# Nanobody design against a DUF4116 domain-containing protein from Vibrio

A phenylalanine on a target helix, with an aspartate on either side of it, set the character of this site: a greasy patch edged with negative charge. It belonged to a DUF4116 domain-containing protein from Vibrio, and the binder was a nanobody. Every structure and every binding effect on this page was calculated by computer; none was measured.

Target sequence: MYRILPKCLLNQWHYEKLIKLNGVFLKWIPQEMKNYDLCFDALSSDGTLLKYVPNELIDKPMCYEALCRNNNARACVPDSLWDAHCERIIAKKLNGYHCSYI

Starting nanobody, the first template: QVQLVESGGGLVQAGGSLRLSCAASGYTSSINQVGWYRQAPGKERELVAGIIISRGFIYYADSVKGRFTISRDNAKNTVYLQMNSLKPEDTAVYYCAARAKGSNPFDYWGQGTQVTVSS

A model of the two together, with the target as the first chain:
């Protein structure tokens, strides 16, 4: 019995709802269906989910959000995007300070 | 479908202030992210500041944090960049860029506005 559930029946609305329930669902969303907003929403649940974000979508705001949510996201931040701001985010969290950009 | 027009650039002495505006027209309800970028002669375009509208998430490049402030006027579909304590190294063409919800990456770019900071 072959798989008969076509992926085209799952749409952006379904993925948005899954991510709102739990960002970990990013792991199982097809790469071509991952967009900037879905990925950013997932990082708000757990910054280490950055490892499931397509490389072409990763930018500095995503890295900052990921690090603010979880210092362990450090291992997932591309070297080319690592900057002094990332260092300050890590330092704030190690000192128990709440991370905020506003 | 969306057009961005920057304004407010000019010549200012070091220590001075300027306020840049990015006015959006067209299908502006689709826009979820607005960013300011700048490019100095011979250098790569770099991030300055931005906002993810749906989250109210504001971010800055390290070199401008504390001196520049991004803000938004929903009624006018306009994003502002208040630039204080300007330095000669802030001299660049400043670009506004916008991304539609669900889109990747920035879809719309303005033509840029020159900011020149004399010493």
């Amino acid at each position: 019995m072959y798989r008969i559930l076509p992926k085209c029946l799952l749409n952006q609305w379904h993925y948005e709802k899954l991510i709102k329930l739990n960002g970990v669902f990013l792991k199982w969303i097809p790469q071509e269906m991952k967009n900037y907003d879905l990925c950013f929403d997932a990082l708000s649940s757990d910054g280490t989910l950055l490892k499931y974000v397509p490389n072409e979508l990763i930018d500095k705001p995503m890295c900052y959000e990921a690090l603010c949510r979880n210092n362990n996201a450090r291992a997932c931040v591309p070297d080319s995007l690592w900057d002094a701001h990332c260092e300050r985010i890590i330092a704030k969290k190690l000192n128990g300070y709440h991370c905020s950009y506003i | 479908q969306v057009q961005l027009v920057e304004s407010g650039g000019g010549l200012v002495q070091a220590g001075g202030s300027l306020r840049l505006s990015c006015a959006a027209s067209g299908y502006t309800s689709s826009i979820n992210q607005v960013g300011w970028y700048r490019q100095a002669p011979g250098k790569e375009r770099e991030l300055v500041a931005g906002i993810i509208i749906s989250r109210g998430f504001i971010y800055y490049a390290d070199s401008v944090k504390g001196r520049f402030t991004i803000s938004r006027d929903n009624a006018k579909n306009t994003v502002y960049l208040q630039m204080n304590s300007l330095k000669p190294e802030d001299t660049a063409v400043y670009y506004c860029a916008a991304r539609a919800k669900g889109s990747n990456p920035f879809d719309y770019w303005g033509q840029g506005t020159q900011v020149t900071v004399s010493s």

Residues are numbered sequentially along each chain, not by an antibody scheme. The phenylalanine was target Phe40, flanked by Asp37 and Asp41, with Tyr36, Pro61 and Tyr101 nearby. In the starting model, binder Phe57 (CDR2) covered Phe40, Pro61 and Tyr101, while Arg55 (CDR2) and Arg99 (CDR3) formed salt bridges with Asp41 and Asp37. Each design below altered the current template, and its changes were carried forward only if predicted binding improved.

## 1. Gly56Pro/Phe57Leu/Ile58Leu/Asn104Ile

The Gly56Pro/Phe57Leu/Ile58Leu/Asn104Ile variant was predicted to be a weaker binder than the template, which stayed in place. Three changes fell in CDR2 and one in CDR3. Phe57 had covered Phe40, Pro61 and Tyr101, and Asn104 had hydrogen-bonded to the target backbone at Tyr36. No reliable arrangement emerged for the new side chains. One possible reason is that isoleucine at 104 cannot make a side-chain hydrogen bond.

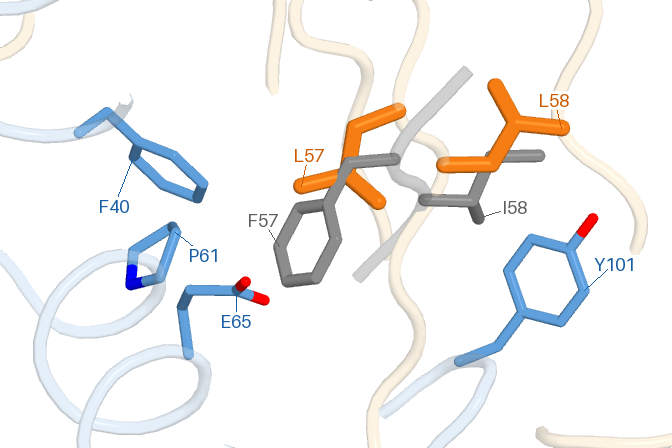
Phe57Leu and Ile58Leu beside target Phe40, Pro61, Glu65 and Tyr101, with the old side chains gray, the new ones orange and the target's residues blue. Dashes in these pictures mark polar contacts in a single prediction; the description keeps to bonds found in a majority of the models.

## 2. Lys101Arg

Predicted binding change for Lys101Arg: none, or nearly so. The template was kept. Lys101, in CDR3, lightly touched target Glu16 and Asp37; Arg101 touched only Asp37, just as lightly. Both side chains are positively charged, which probably explains why the swap mattered so little beside an acidic residue.

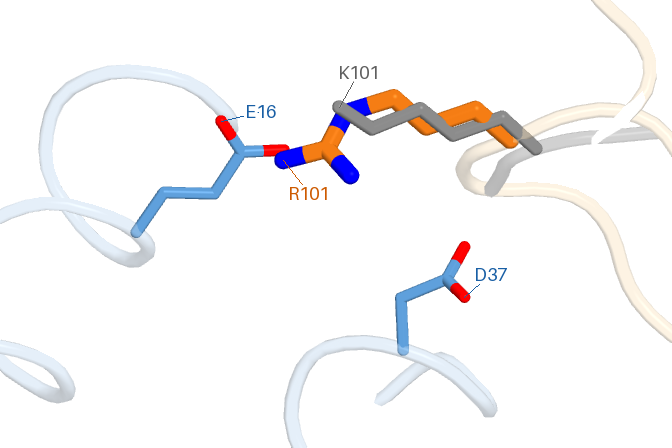
Lys101Arg beside target Glu16 and Asp37.

## 3. Asn32Ser/Phe57Gln/Gly102Asp/Asn104Gln

Asn32Ser/Phe57Gln/Gly102Asp/Asn104Gln made predicted binding much weaker, and the template stood. The changes spanned all three CDRs. Asn32 had hydrogen-bonded to Asp37, and Gly102 had reached the same aspartate through its backbone. The variant's own contacts could not be modelled dependably. Gly102Asp may have contributed by bringing a negative charge up to Asp37, but the four changes were not separated.

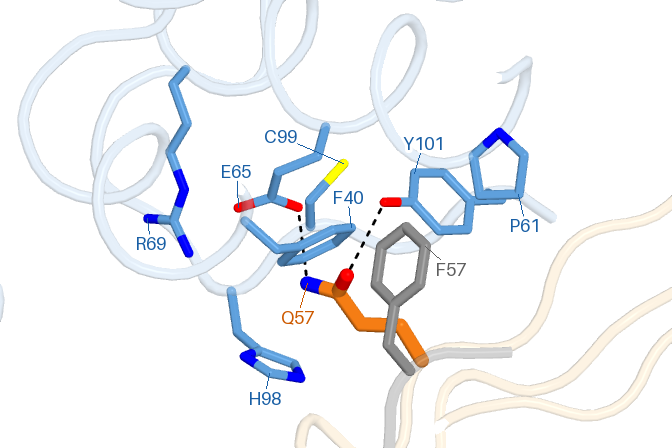
Phe57Gln among target Phe40, Pro61, Glu65, Arg69, His98, Cys99 and Tyr101.

## 4. Tyr59Leu/Arg99Val/Asn104Ser

Once Tyr59Leu/Arg99Val/Asn104Ser was introduced, the binder became, by prediction, a much weaker one. The template did not change. Tyr59 (CDR2) had rested on Pro61; in CDR3, Arg99 had stacked against Tyr36 and paired with Asp37, and Asn104 had packed on Asn35 and Leu57. Their replacements had no trustworthy placement. Valine carries no charge to pair with Asp37, a plausible part of the loss.

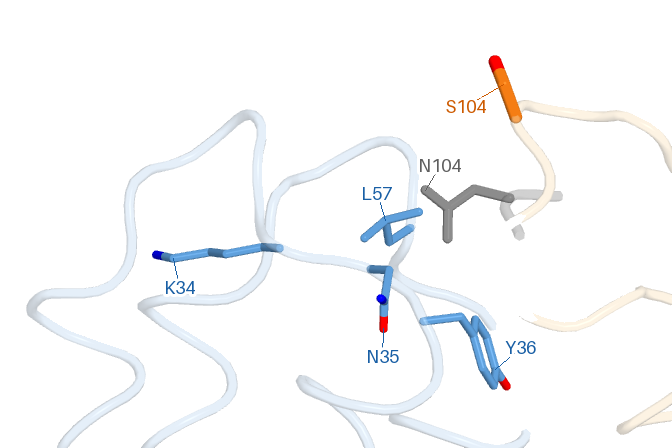
Asn104Ser beside target Lys34, Asn35, Tyr36 and Leu57, with the variant laid onto the earlier design's pose.

## 5. Asn32Asp/Phe57Ile/Arg99Leu

Probably, Asn32Asp/Phe57Ile/Arg99Leu left the binder holding the target far less tightly, according to the prediction, so the template remained. Asn32 (CDR1) had bonded to Asp37, Phe57 (CDR2) had covered Phe40, and Arg99 (CDR3) had paired with Asp37. The model gave no dependable view of the new contacts. Losing the positive charge at 99 again offers a possible reason, though the design cannot isolate it.

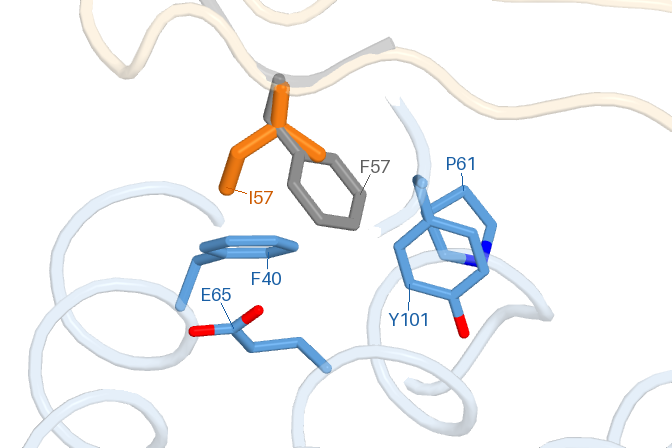
Phe57Ile beside target Phe40, Pro61, Glu65 and Tyr101, with the variant laid onto the earlier design's pose.

## 6. Asn32Phe/Gly56Arg/Ile58Ser

The Asn32Phe/Gly56Arg/Ile58Ser variant was predicted to be a stronger binder than the template and replaced it, carrying all three changes forward. In CDR1, Asn32's hydrogen bond to Asp37 gave way to Phe32 packing against Tyr36, Asp37, Phe40 and Asp41. In CDR2, Arg56 and Ser58 made only glancing contacts. Arg99 now paired with Asp59 instead of Asp37, and Arg55 no longer packed on Phe40. The new aromatic surface beside Tyr36 and Phe40 may have helped, but the changes were not tested apart.

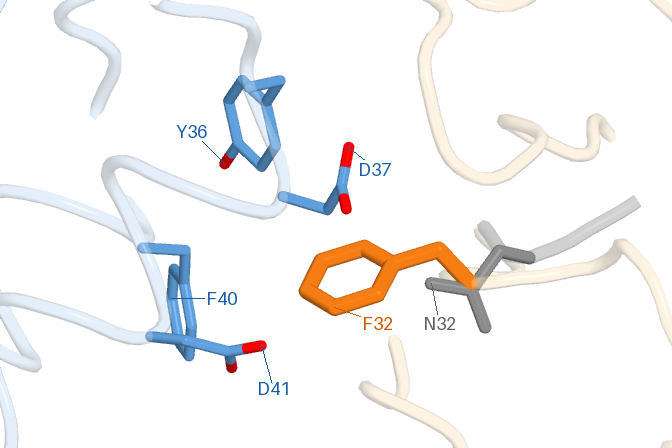
Asn32Phe beside target Tyr36, Asp37, Phe40 and Asp41.

## 7. Phe32Asp/Phe57Leu/Tyr59Ser/Ser103Ile

Predicted binding change for Phe32Asp/Phe57Leu/Tyr59Ser/Ser103Ile: a large decrease. The template was retained. Phe32 and Phe57 had both packed on Phe40, Tyr59 had covered Pro61, and Ser103 (CDR3) had brushed Tyr36 and Asp37. Where the replacements would sit remained unclear. Serine at 59 is probably too small to cover Pro61 as tyrosine did.

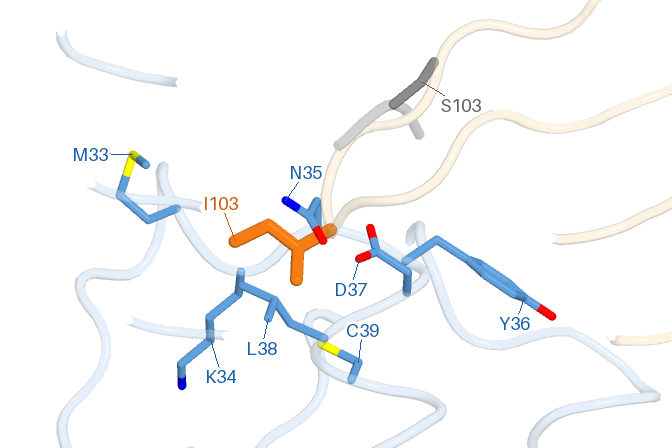
Ser103Ile among target Met33, Lys34, Asn35, Tyr36, Asp37, Leu38 and Cys39, with the variant laid onto the earlier design's pose.

## 8. Ile52Pro/Phe57Glu/Ser58Arg/Gly102Ala

Ile52Pro/Phe57Glu/Ser58Arg/Gly102Ala made predicted binding much weaker, leaving the template as it was. In CDR2, Ile52 and Phe57 had packed on Phe40, with Phe57 also against Glu65 and Tyr101. Gly102 had held Asp37 through its backbone. No settled interface could be read for the variant. Glutamate at 57 would bring a negative charge near Glu65, one likely source of trouble among several.

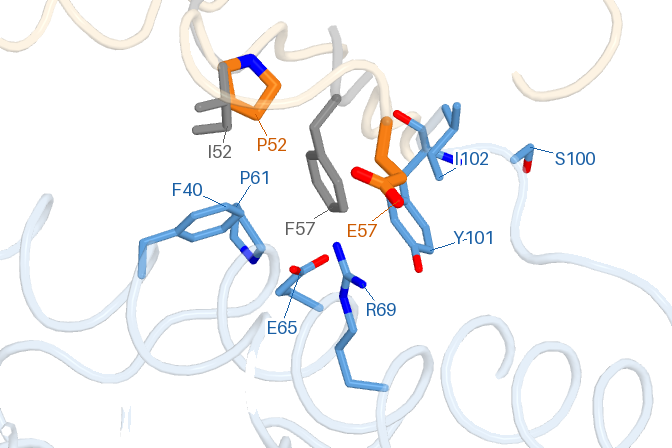
Ile52Pro and Phe57Glu among target Phe40, Pro61, Glu65, Arg69, Ser100, Tyr101 and Ile102, with the variant laid onto the earlier design's pose.

## 9. Ile52His/Arg99Asn/Gly102Asp/Ser103His

Once Ile52His/Arg99Asn/Gly102Asp/Ser103His was introduced, the binder became a much weaker one in the prediction. The template held. Ile52 had packed on Phe40, Arg99 had paired with Asp59, and Gly102 had bonded to Asp37 through its backbone. The new side chains could not be placed with any assurance. Removing a positive charge and adding a negative one probably suited this acidic stretch poorly.

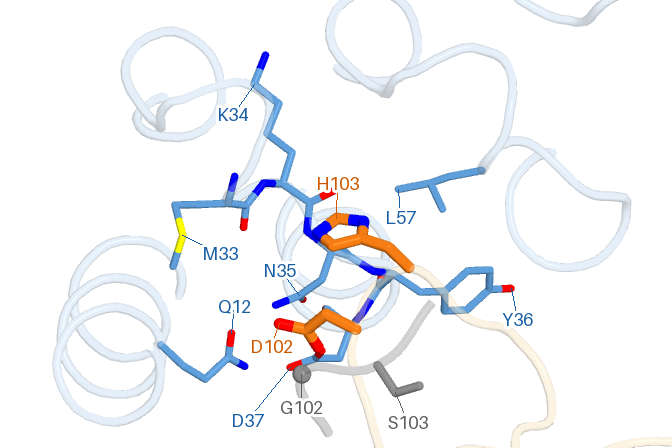
Gly102Asp and Ser103His among target Gln12, Met33, Lys34, Asn35, Tyr36, Asp37 and Leu57, with the variant laid onto the earlier design's pose.

## 10. Phe32Leu/Lys101Asn/Gly102Tyr

Probably, Phe32Leu/Lys101Asn/Gly102Tyr left the binder holding the target far less tightly, as modelled. The template stayed. Phe32 had spread over Tyr36, Asp37, Phe40 and Asp41; Lys101 had lightly met Glu16 and Asp37; Gly102 had bonded to Asp37 through its backbone. The variant's contacts were too uncertain to interpret. A bulky tyrosine where glycine had sat close to the target may have been hard to fit.

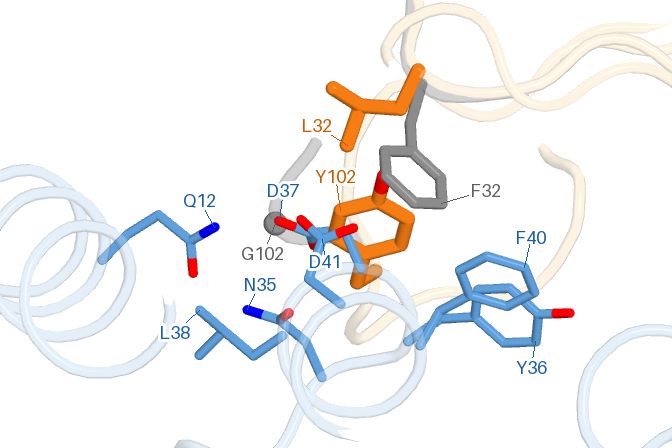
Phe32Leu and Gly102Tyr among target Gln12, Asn35, Tyr36, Asp37, Leu38, Phe40 and Asp41, with the variant laid onto the earlier design's pose.

## 11. Phe57Leu/Lys101Gly/Asn104Gln

The Phe57Leu/Lys101Gly/Asn104Gln variant was predicted to be a weaker binder than the template, which was kept. This time the new contacts were visible, in a shifted pose. Leu57 sat on Tyr101 and Ile102 but no longer on Phe40, Gly101 made no steady contact, and Gln104 bonded to Glu56 instead of the backbone at Tyr36. Gln33 gained a hydrogen bond to Asp59, and Ile52 packed on Tyr36 and Pro61. These gains probably did not repay the lost cover over Phe40, which Phe32 had also given up.

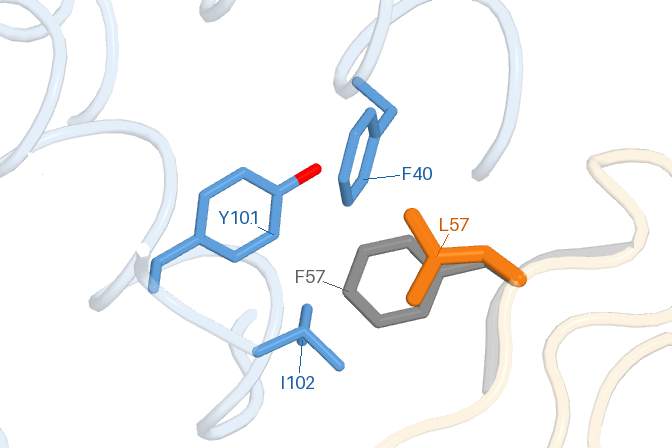
Phe57Leu beside target Phe40, Tyr101 and Ile102, with the old binder laid onto the new pose.

## 12. Gln33Met

Predicted binding change for Gln33Met: a large decrease, with the template unchanged. Gln33, in CDR1, had packed on Tyr36, and no reliable position was found for Met33. Methionine can also pack on a tyrosine, so that contact alone does not explain the size of the loss. Giving up a polar side chain may be part of it.

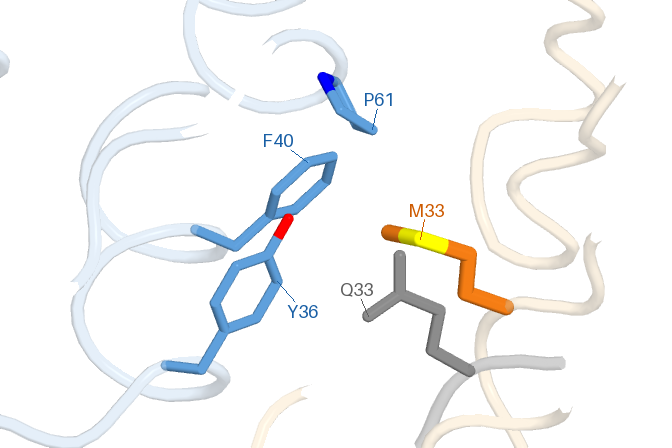
Gln33Met beside target Tyr36, Phe40 and Pro61.

## 13. Phe32Arg/Gln33Met/Phe57Pro/Tyr59Arg

Phe32Arg/Gln33Met/Phe57Pro/Tyr59Arg made predicted binding much weaker, and the template remained. Phe32 and Phe57 had shared the cover over Phe40, Gln33 had packed on Tyr36, and Tyr59 had rested on Pro61. The new contacts stayed unresolved. Since Gln33Met was costly alone, it probably accounts for some of this loss too.

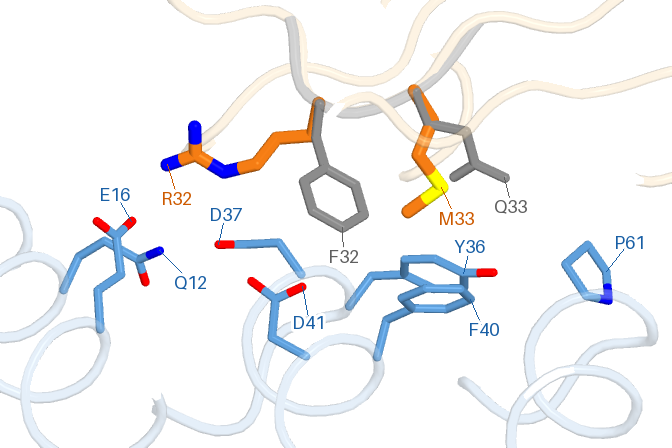
Phe32Arg and Gln33Met among target Gln12, Glu16, Tyr36, Asp37, Phe40, Asp41 and Pro61, with the variant laid onto the earlier design's pose.

## 14. Arg55Gln/Ser58Phe/Tyr59Asn/Asn104Tyr

Once Arg55Gln/Ser58Phe/Tyr59Asn/Asn104Tyr was introduced, the binder became, by prediction, a much weaker one. The template stood. Arg55 had formed a salt bridge with Asp41 and a hydrogen bond to Ser44, Tyr59 had covered Pro61, and Asn104 had bonded to the backbone at Tyr36. What replaced those contacts is not known. Glutamine is uncharged and cannot keep the salt bridge, a likely contributor.

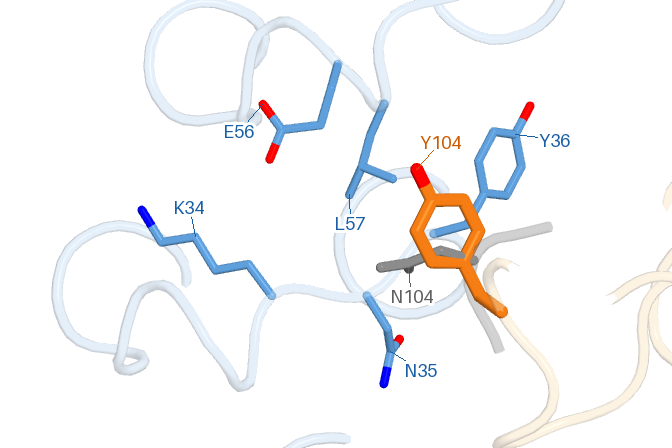
Asn104Tyr beside target Lys34, Asn35, Tyr36, Glu56 and Leu57, with the variant laid onto the earlier design's pose.

## 15. Phe32Asp/Arg56Gly/Phe57Leu/Ser58Asp

Probably, Phe32Asp/Arg56Gly/Phe57Leu/Ser58Asp left the binder holding the target more tightly, by prediction. It became the template with all four changes, and position 56 was glycine again, as at the start. The pose shifted. Asp32 lost the aromatic packing and sat near the like-charged Asp37, Leu57 kept Phe40 and Tyr101, and Asp58 made no steady contact. Leu47, in the framework, now packed on Lys60, and Ile52 on Tyr36 and Pro61. Salt bridges from Asp62 to Arg88 and from Arg99 to Asp59 were lost. The added packing may have outweighed them, but no single change can take the credit.

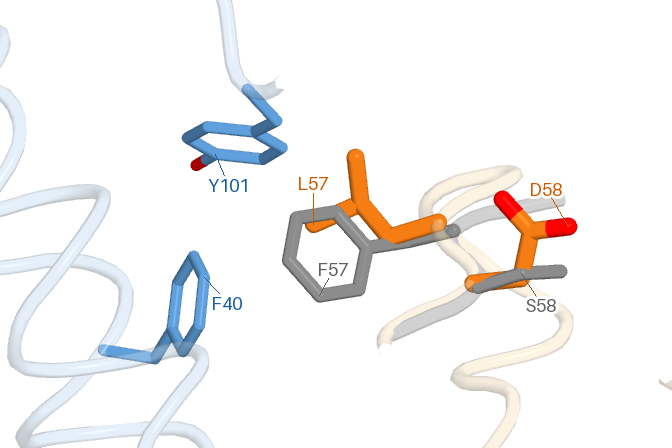
Phe57Leu and Ser58Asp beside target Phe40 and Tyr101, with the old binder laid onto the new pose.

## 16. Leu57Ala/Tyr59Asp/Gly102Ser

The Leu57Ala/Tyr59Asp/Gly102Ser variant was predicted to be a much weaker binder than the template, which did not change. Leu57 had packed on Phe40 and Tyr101, Tyr59 on Pro61, and Gly102 had bonded through its backbone to Asn35 and Asp37. The variant showed no dependable interface. Alanine is probably too small to fill leucine's place against the two aromatic residues.

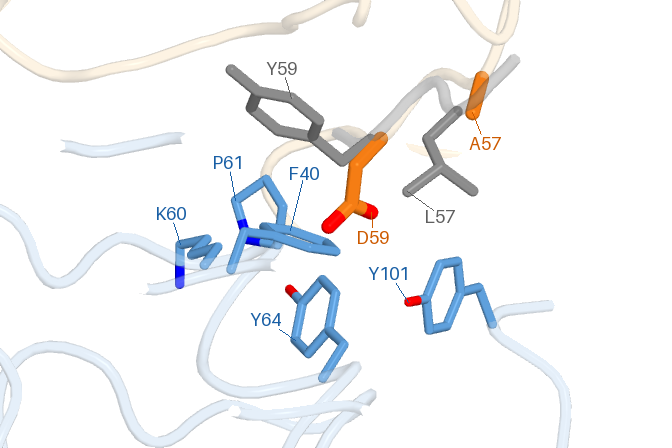
Leu57Ala and Tyr59Asp beside target Phe40, Lys60, Pro61, Tyr64 and Tyr101, with the variant laid onto the earlier design's pose.

## 17. Leu57Ile

Predicted binding change for Leu57Ile: an increase. Ile57 was carried into the template. This single change in CDR2 kept the same partners, Phe40 and Tyr101. Both side chains are greasy and alike in size, so the contacts do not explain the gain; a slightly better fit of the branched side chain is only a guess.

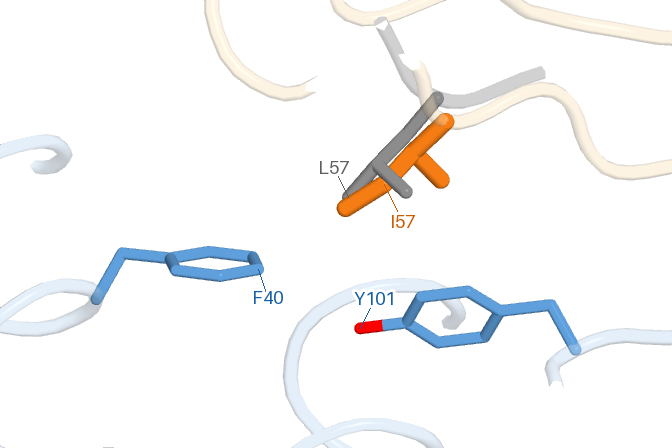
Leu57Ile beside target Phe40 and Tyr101.

## 18. Asp32His/Arg99Glu/Pro105Leu

Asp32His/Arg99Glu/Pro105Leu made predicted binding much weaker, so the template was kept. Asp32 had sat near Asp37, Arg99 had packed on Tyr36 and paired with Asp37, and Pro105 (CDR3) had packed on Tyr36 and Leu57. The new side chains had no reliable placement. Arg99Glu would turn an attraction to Asp37 into a repulsion, probably a serious fault.

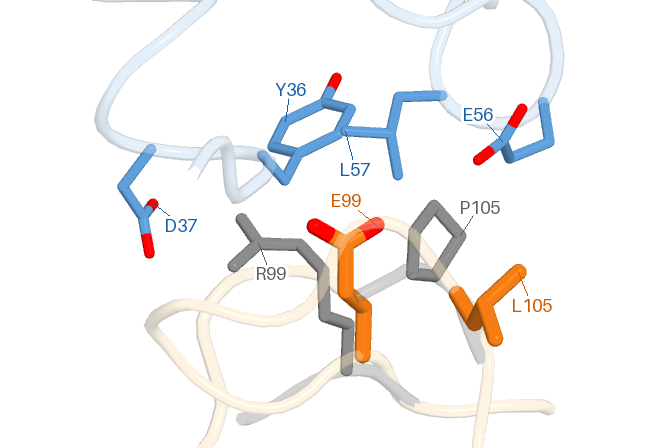
Arg99Glu and Pro105Leu beside target Tyr36, Asp37, Glu56 and Leu57, with the variant laid onto the earlier design's pose.

## 19. Lys101Asn

Once Lys101Asn was introduced, the binder became a much weaker one in the prediction, and the template stayed as it was. Lys101 had packed on Asp37 in this pose, and Asn101 could not be placed dependably. Asparagine is shorter and uncharged, so it probably lost a favorable attraction to the aspartate.

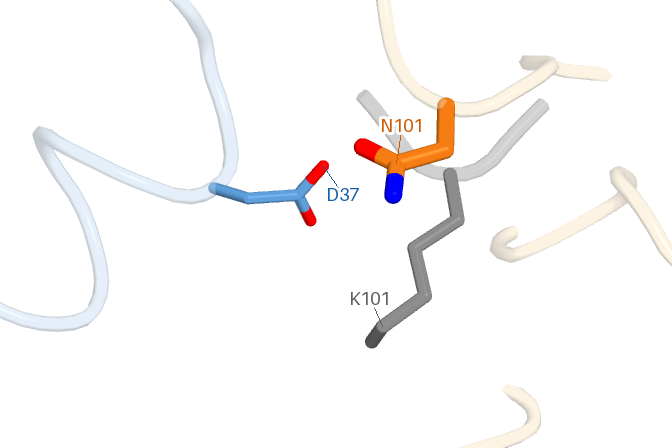
Lys101Asn beside target Asp37, with the variant laid onto the earlier design's pose.

## The final design

The best design was the template carrying Ile57. It differed from the start by Asn32Asp/Phe57Ile/Ile58Asp and was predicted to bind far more strongly.

Final sequence: QVQLVESGGGLVQAGGSLRLSCAASGYTSSIDQVGWYRQAPGKERELVAGIIISRGIDYYADSVKGRFTISRDNAKNTVYLQMNSLKPEDTAVYYCAARAKGSNPFDYWGQGTQVTVSS

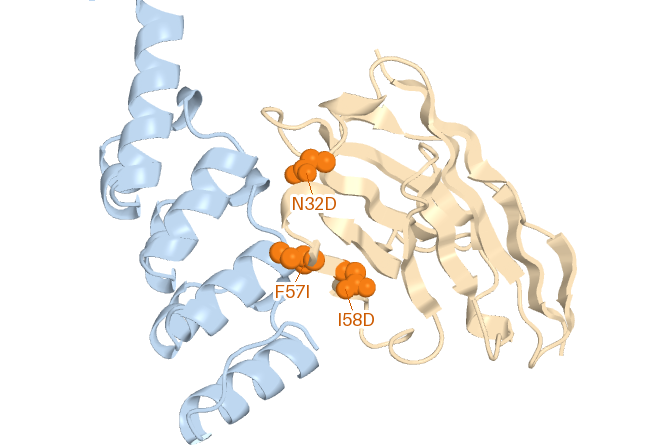
The whole final complex, with the target pale blue, the binder pale orange and the side chains that differ from the start shown as orange spheres.

## What this target wants from a binder

The predictions favor a greasy CDR2 surface over Phe40, Pro61 and Tyr101, framed by positive charge facing the aspartates. At 57, isoleucine was favored over leucine in a direct comparison; alanine, proline, glutamine and glutamate appeared only in losing groups. Ile52 and Tyr59 supplied further packing, and every design that replaced either one lost.

Arg99 paired with Asp37 or Asp59, and each design without it was predicted to be much weaker, whether the substitute was greasy, polar or acidic. Arg55 probably matters for Asp41 in the same way, on the evidence of one mixed design. At 101 the evidence is cleaner: arginine did as well as lysine in the first template, while asparagine alone was costly in the last.

Gln33 is best kept, since methionine alone brought a large predicted loss. Gly102, which met Asp37 through its backbone, and Asn104, which bonded to the backbone at Tyr36, were never replaced without loss, though always alongside other changes. The same caution applies to Pro105, replaced only once.

Position 32 is less settled. Phenylalanine and aspartate each appeared in an improved design, yet aspartate also appeared in losing ones and sat near Asp37, so its benefit remains unexplained. The clearest things to avoid are losing positive charge at 99 or 101 and shrinking the greasy cover over Phe40.